Client: The target is a response regulatory domain-containing protein from an Acidobacteriota bacterium.

Target sequence: MPRVLIVDDQKFVRDALRDLLAAKEPYWELSEAANGHEAVDLVRRTTPEVVVLDIVMDGMGGVAAAYEIQAIAPETKIVFISTHYTVGEASIITHLVGTGAFVQKADTARLLIPTIKRLLEEAGQPA

Starting nanobody sequence: EVQLVESGGGVVQPGGSLRLSCVASRIISGDGLFAWYRQTPGNQRDWLATILYEHLKGYADSVKGRFTVSRDNAKNTVYLQMNSLRPEDTALYYCRDFNRDYWGQGTLVTVSS

Modelled complex:
């Protein structure tokens, strides 16, 4: 039973993603964090299988949070979400964090669940 | 509301060096993610270098070994040291704050004999 942590500093985004995931994957256990520090704390305590992580957040941004998460829970998979996606952003994530999938916020209804399932299958976990 | 101001551009001979600065109008934290890009006329901005904290650095293959990114958080400044400059490095250079998705205005670097 996968545990998925949703991280975004905007409540309406967290609500939309929670509703999307809960409607289509009712057996997934969902949790939420409103900022990077809260996300790192939750990962330390609960070690979710997947973190859905906004890149642009005030304070600790998503890339810094991903770096910290990988240090404390290296088996946790990360899906970055962003309003904007460019080749430069993908290159930065690859160079600094080394791994992670990427989904634009506009594509989350179509791509988020398939992306999470792929990462769970690569980790040998049931989708 | 965050302003980034690049400086240090200019005209330099091939093989020369320049140091670019990017000064932020607000205090930058160690977990701020900053990057350098460049743009030639008619092209998209190309990513060059990225820094997170003082030590996590990434470079595009085209500049690896010649360019070094660094930061001084006490001065709210990110640097790009450019060595062994080539005519192909002629461009408008920008810095970007990823946490707030802001760009600077750019500083022009011209490498010509």

Consultant: All structures and binding effects here are computed predictions that only experiments could confirm.

Client: In the binder's CDR1, Leu33 rests against target Val63. Would the L33F mutant be a stronger or a weaker candidate for binding?

Consultant: Neither; it is predicted to be equivalent. The ring keeps Val63 and reaches target Ile93 and Leu96, but binder Trp47 loses target Ser91 and His95, and binder Tyr59 loses its backbone hydrogen bond to His95. Gains and losses may cancel. The parent sequence, meaning the best design so far, keeps leucine.

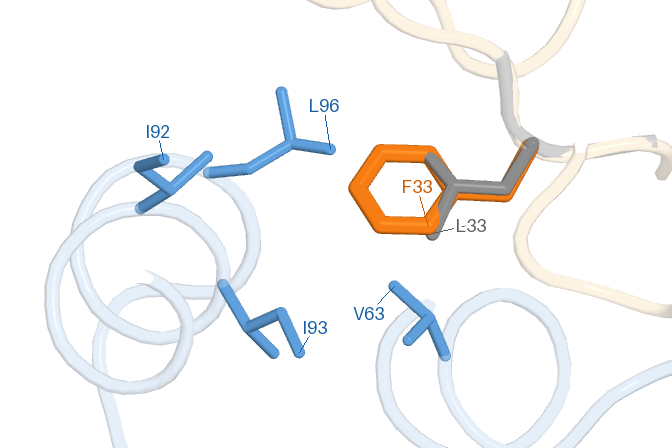
L33F beside target Val63, Ile93 and Leu96, with the old side chain gray, the new one orange and target residues blue. These views use one predicted model apiece and draw its polar contacts as dashes; the description keeps to bonds found in a majority of the models.

Client: Tyr53 in CDR2 lies against target Tyr67 and hydrogen-bonds to Glu68. Is Y53H worse at binding than the parent sequence?

Consultant: Yes, it is predicted to be worse, so tyrosine stays. No reliable bound arrangement emerges, but the shorter histidine may be unable to serve both target residues at once.

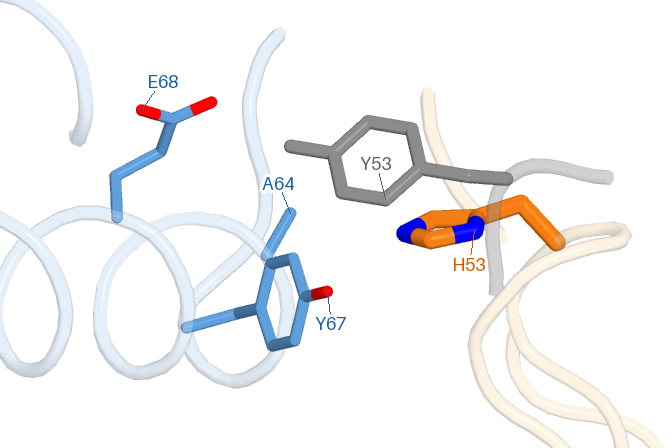
Y53H near target Ala64, Tyr67 and Glu68.

Client: Phe98 in CDR3 contacts target Glu89 and Ile92. Classify F98V as affinity-enhancing, affinity-reducing or neutral.

Consultant: Affinity-reducing, by prediction, and it is dropped. The mutant cannot be placed on the target with confidence. A small, branched valine probably cannot cover the helix surface that the ring does.

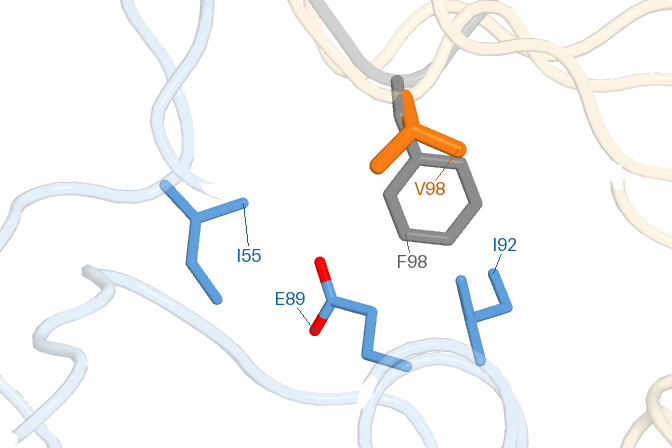
F98V near target Ile55, Glu89 and Ile92.

Client: Asp31 in CDR1 touches target Met60. Comment on whether D31E favours or disfavours binding.

Consultant: It favours predicted binding and enters the parent sequence. Glutamate, one carbon longer, contacts target His37 and Met60, hydrogen-bonding to the histidine and to the methionine's backbone. Those bonds may help, or aspartate may simply suit this spot poorly.

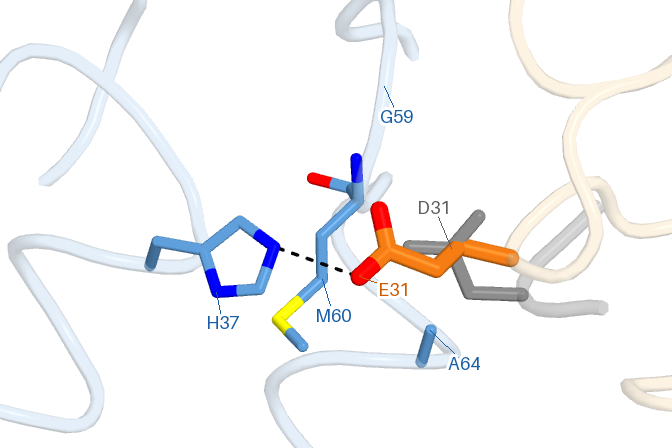
D31E with target His37, Gly59 and Met60.

Client: Gly58 in CDR2 only grazes target His95 and Leu96. Would G58M make a stronger or a weaker candidate?

Consultant: Stronger, the predictions suggest, and it is carried forward. Methionine lies across target Ile92, His95 and Leu96, probably burying helix surface that glycine leaves open. Binder Tyr37 also gains a hydrogen bond to target Glu89, although binder Trp47 loses target Ser91 and His95, and binder Thr50 loses Leu96.

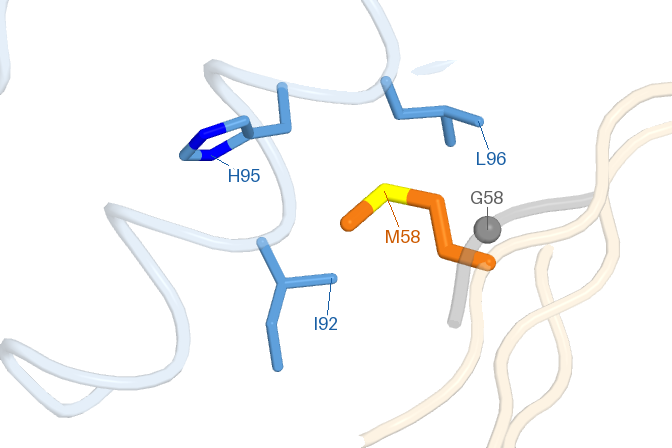
G58M with target Ile92, His95 and Leu96.

Client: Asp101 in CDR3 sits against target His84. Does D101F bind worse than the parent sequence?

Consultant: Yes, it is computed to be worse, so aspartate remains. The ring touches target Val56 as well as His84, but binder Asn99 loses its hydrogen bonds to the backbone of target Met57 and Gly59. Accommodating the ring may pull CDR3 away from that target loop.

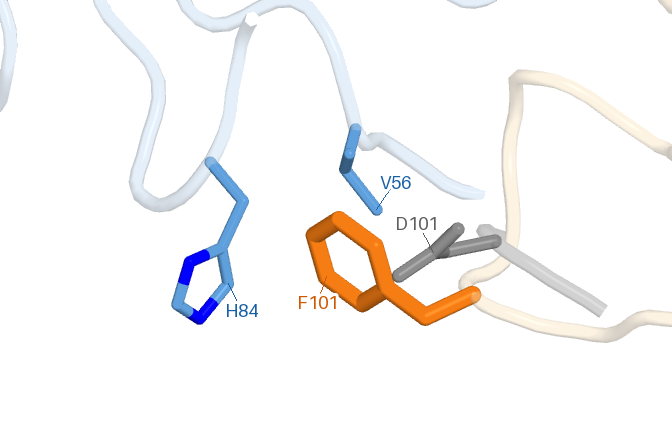
D101F beside target Val56 and His84.

Client: Leu52 in CDR2 nestles among target Val63, Ala64 and Leu96. Is L52H affinity-enhancing, affinity-reducing or neutral?

Consultant: Strongly affinity-reducing in the predictions, so leucine stays. There is no dependable pose to inspect, but these neighbours are all nonpolar and would likely leave histidine's ring nitrogens without hydrogen-bond partners.

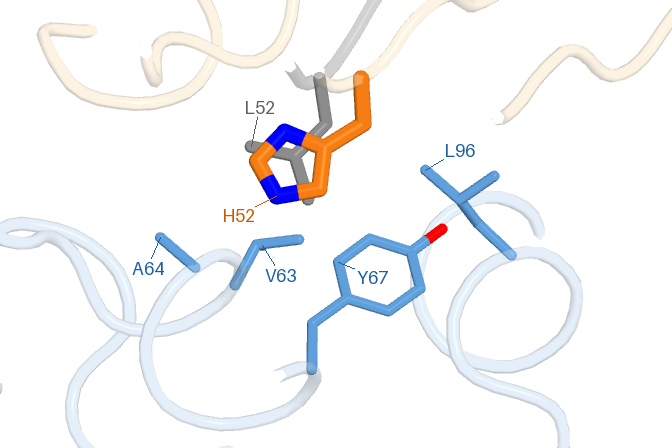
L52H among target Val63, Ala64, Tyr67 and Leu96.

Client: Arg96 in CDR3 forms a salt bridge with target Glu89. Does R96K favour or disfavour binding?

Consultant: It does neither, as modelled, and the parent sequence keeps arginine. Lysine preserves the salt bridge, though binder Tyr37 loses its hydrogen bond to Glu89. The positive charge appears to matter more than the group carrying it.

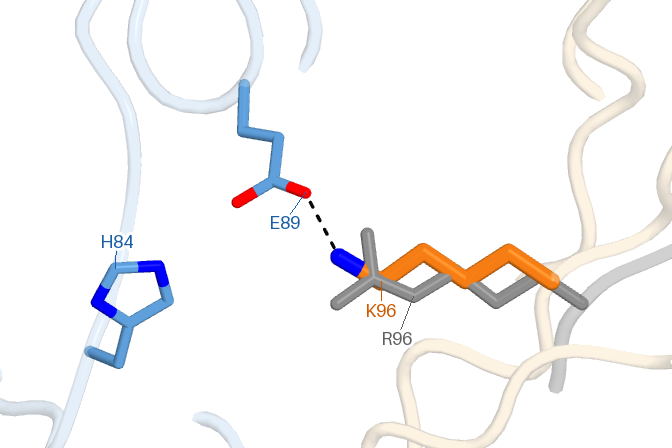
R96K with target His84 and Glu89.

Client: Back to binder Tyr53, which meets target Tyr67 and bonds to Glu68. Would Y53G be a stronger or a weaker candidate?

Consultant: Far weaker, by prediction, and it is discarded. No trustworthy complex emerges. Glycine removes both ring and hydroxyl, presumably sacrificing both interactions, and it may also loosen CDR2.

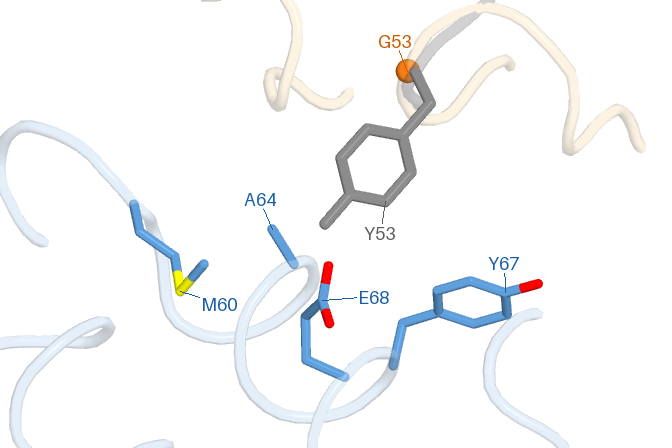
Y53G near target Met60, Ala64, Tyr67 and Glu68.

Client: Binder Glu31 now hydrogen-bonds to target His37 and touches Met60. Is E31S worse at binding than the parent sequence?

Consultant: No, it is predicted to be equivalent, and glutamate is retained. Serine keeps the Met60 contact without the His37 bond. That bond therefore looks dispensable, and the earlier gain may owe more to removing aspartate.

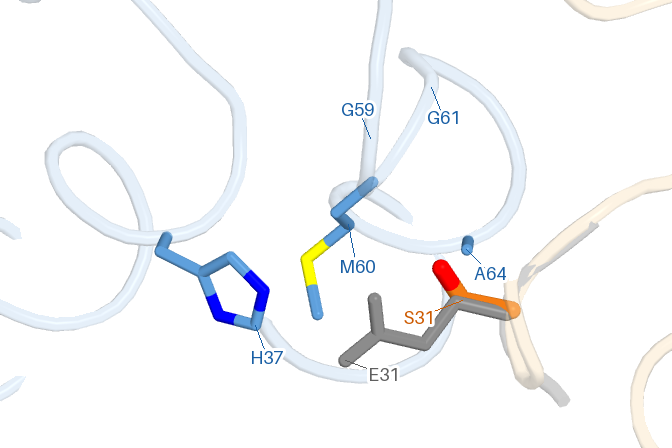
E31S with target His37, Gly59, Met60 and Gly61.

Client: Binder Leu33 still rests on target Val63. Classify L33F in the present parent sequence as affinity-enhancing, affinity-reducing or neutral.

Consultant: Affinity-enhancing, the predictions say, and it is adopted. The ring again spans target Val63, Ile93 and Leu96, while binder Ser29 and Asp101 gain contacts with target Gly59 and Val56, respectively. The Trp47 contacts it cost before have already gone with G58M, so the extra hydrophobic packing may now come more cheaply. A neutral replacement can become useful once other positions change.

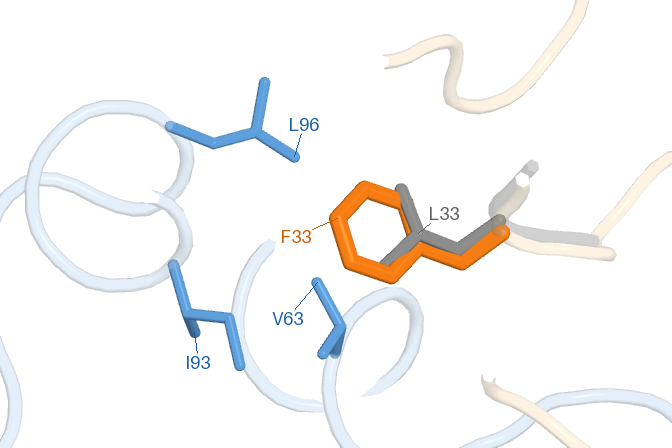
L33F against target Val63, Ile93 and Leu96.

Client: With Phe33 in place, binder Asp101 touches target Val56. Comment on whether D101F favours or disfavours binding here.

Consultant: It disfavours modelled binding and is left out. The ring contacts target Val56 and His84, and binder Phe98 picks up target Ile93, yet binder Asn99 again loses its bonds to target Met57 and Gly59. The added packing apparently cannot repay that loss.

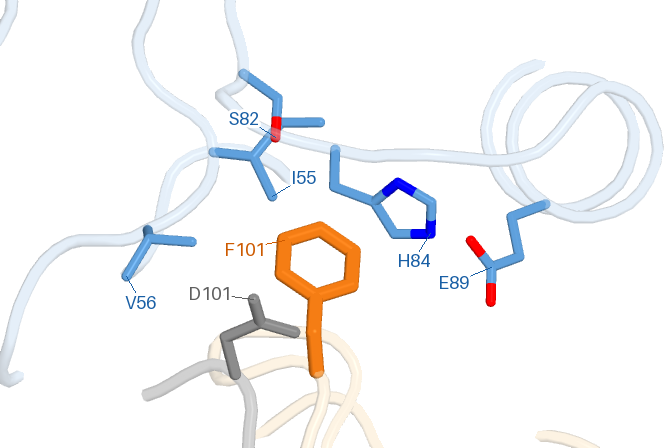
D101F near target Ile55, Val56, Ser82, His84 and Glu89.

Client: Thr50 in CDR2 now scarcely reaches target Ile92. Would T50V be a stronger or a weaker candidate?

Consultant: Stronger, it seems from the predictions, so it joins the parent sequence. Valine settles against Ile92, and binder Ser29 gains a hydrogen bond to the backbone of target Gly59. Exchanging a hydroxyl for a methyl preserves the branched shape and probably suits the nonpolar isoleucine better.

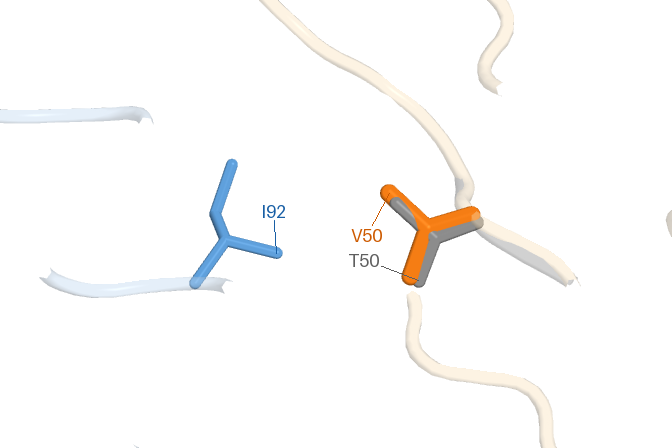
T50V beside target Ile92.

Client: In this parent sequence, binder Asp101 contacts both target Val56 and His84. Is the D101F mutant worse at binding?

Consultant: Yes, it is predicted to be far worse, and it is rejected. The ring touches only Val56, and binder Asn99 loses its backbone pairing with target Met57. That loss recurs in every background, suggesting that the ring disturbs how the two loops align.

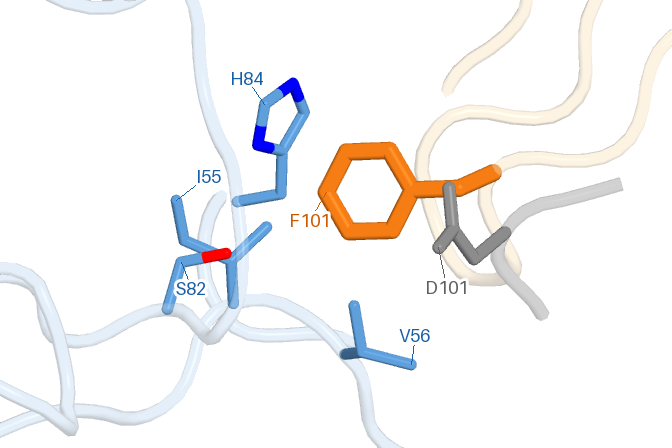
D101F with target Ile55, Val56, Ser82 and His84.

Client: Binder Arg96 pairs with target Glu89 and now also hydrogen-bonds to the backbone of His84. How would you classify R96L: affinity-enhancing, affinity-reducing or neutral?

Consultant: Sharply affinity-reducing, as computed, so arginine stays. Leucine makes no lasting contact with the target. Since lysine is tolerated, losing the charge opposite Glu89 is the likely cause.

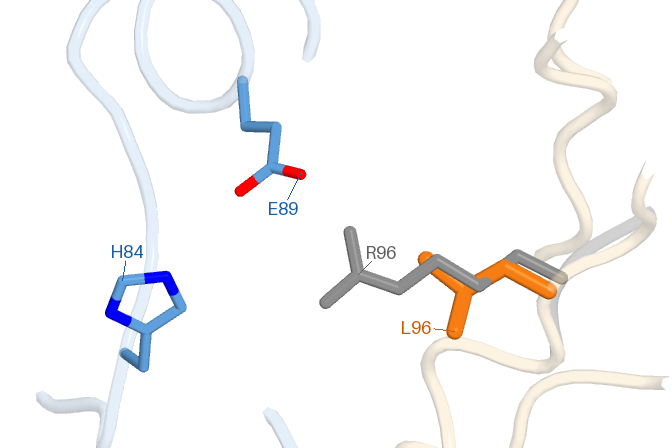
R96L near target His84 and Glu89.

Client: Binder Phe98 currently leans on target Glu89. Comment on whether F98H favours or disfavours binding.

Consultant: It is expected to disfavour binding heavily, and phenylalanine is kept. Histidine only brushes target Ile55 and Val56, and binder Ser29 loses its bond to target Gly59. Together with the valine result, this suggests the position needs a side chain both large and nonpolar.

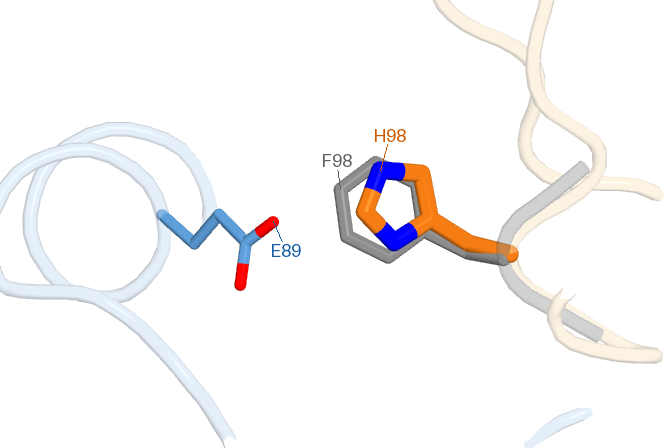
F98H beside target Glu89.

Client: Binder Asp101 still lies against target Val56 and His84. Would D101S be a stronger or a weaker candidate?

Consultant: Much weaker, by prediction, so the parent sequence stands. Serine hardly reaches Val56, and binder Leu52 loses target Val63. With both a larger and a smaller residue faring worse, aspartate's charge or shape may matter, though the contacts do not fully explain so large a drop.

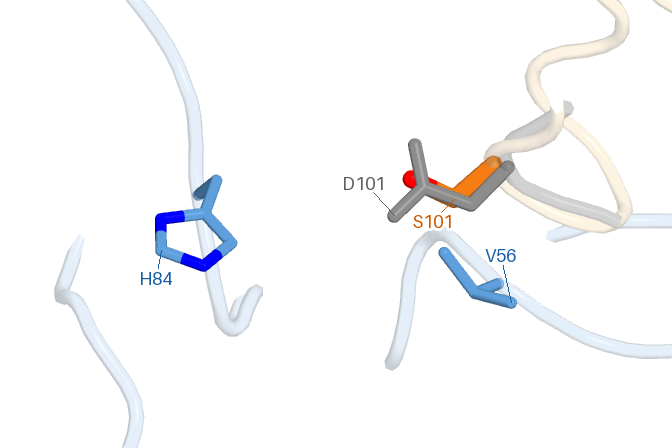
D101S beside target Val56 and His84.

Client: Which design is best overall?

Consultant: The one carrying D31E, L33F, T50V and G58M. It is predicted to bind far better than the starting nanobody, with moderate confidence in its modelled interface.

Final sequence: EVQLVESGGGVVQPGGSLRLSCVASRIISGEGFFAWYRQTPGNQRDWLAVILYEHLKMYADSVKGRFTVSRDNAKNTVYLQMNSLRPEDTALYYCRDFNRDYWGQGTLVTVSS

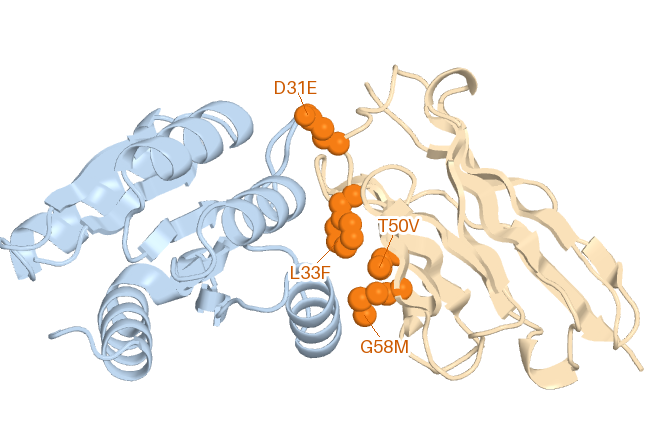
The final complex, with the target pale blue, the binder pale orange and the side chains changed by D31E, L33F, T50V and G58M as orange spheres.

Client: What does this target want from a binder?

Consultant: The predictions favour nonpolar cover for the helical patch formed by target Val63, Ala64, Ile92, Ile93 and Leu96, supplied by binder Phe33, Val50, Leu52 and Met58 alongside framework Trp47. Around that patch, they favour tyrosine at binder position 53 for target Tyr67 and Glu68, and a positive charge at 96 and phenylalanine at 98, both facing target Glu89.

Along the target's loops, they favour keeping binder Asp101 and the hydrogen bonds from binder Asn99 to the target backbone. Binder Arg100 pairs with target Asp58, though no replacement tests its importance, and binder position 31 accepts glutamate or serine.

In the binder, the predictions argue against histidine at 52, 53 or 98, small residues at 53 or 98, loss of the charge at 96, and phenylalanine or serine at 101. Added hydrophobic contact seems to pay on the helical patch, but not where it disrupts the backbone hydrogen bonds between the loops.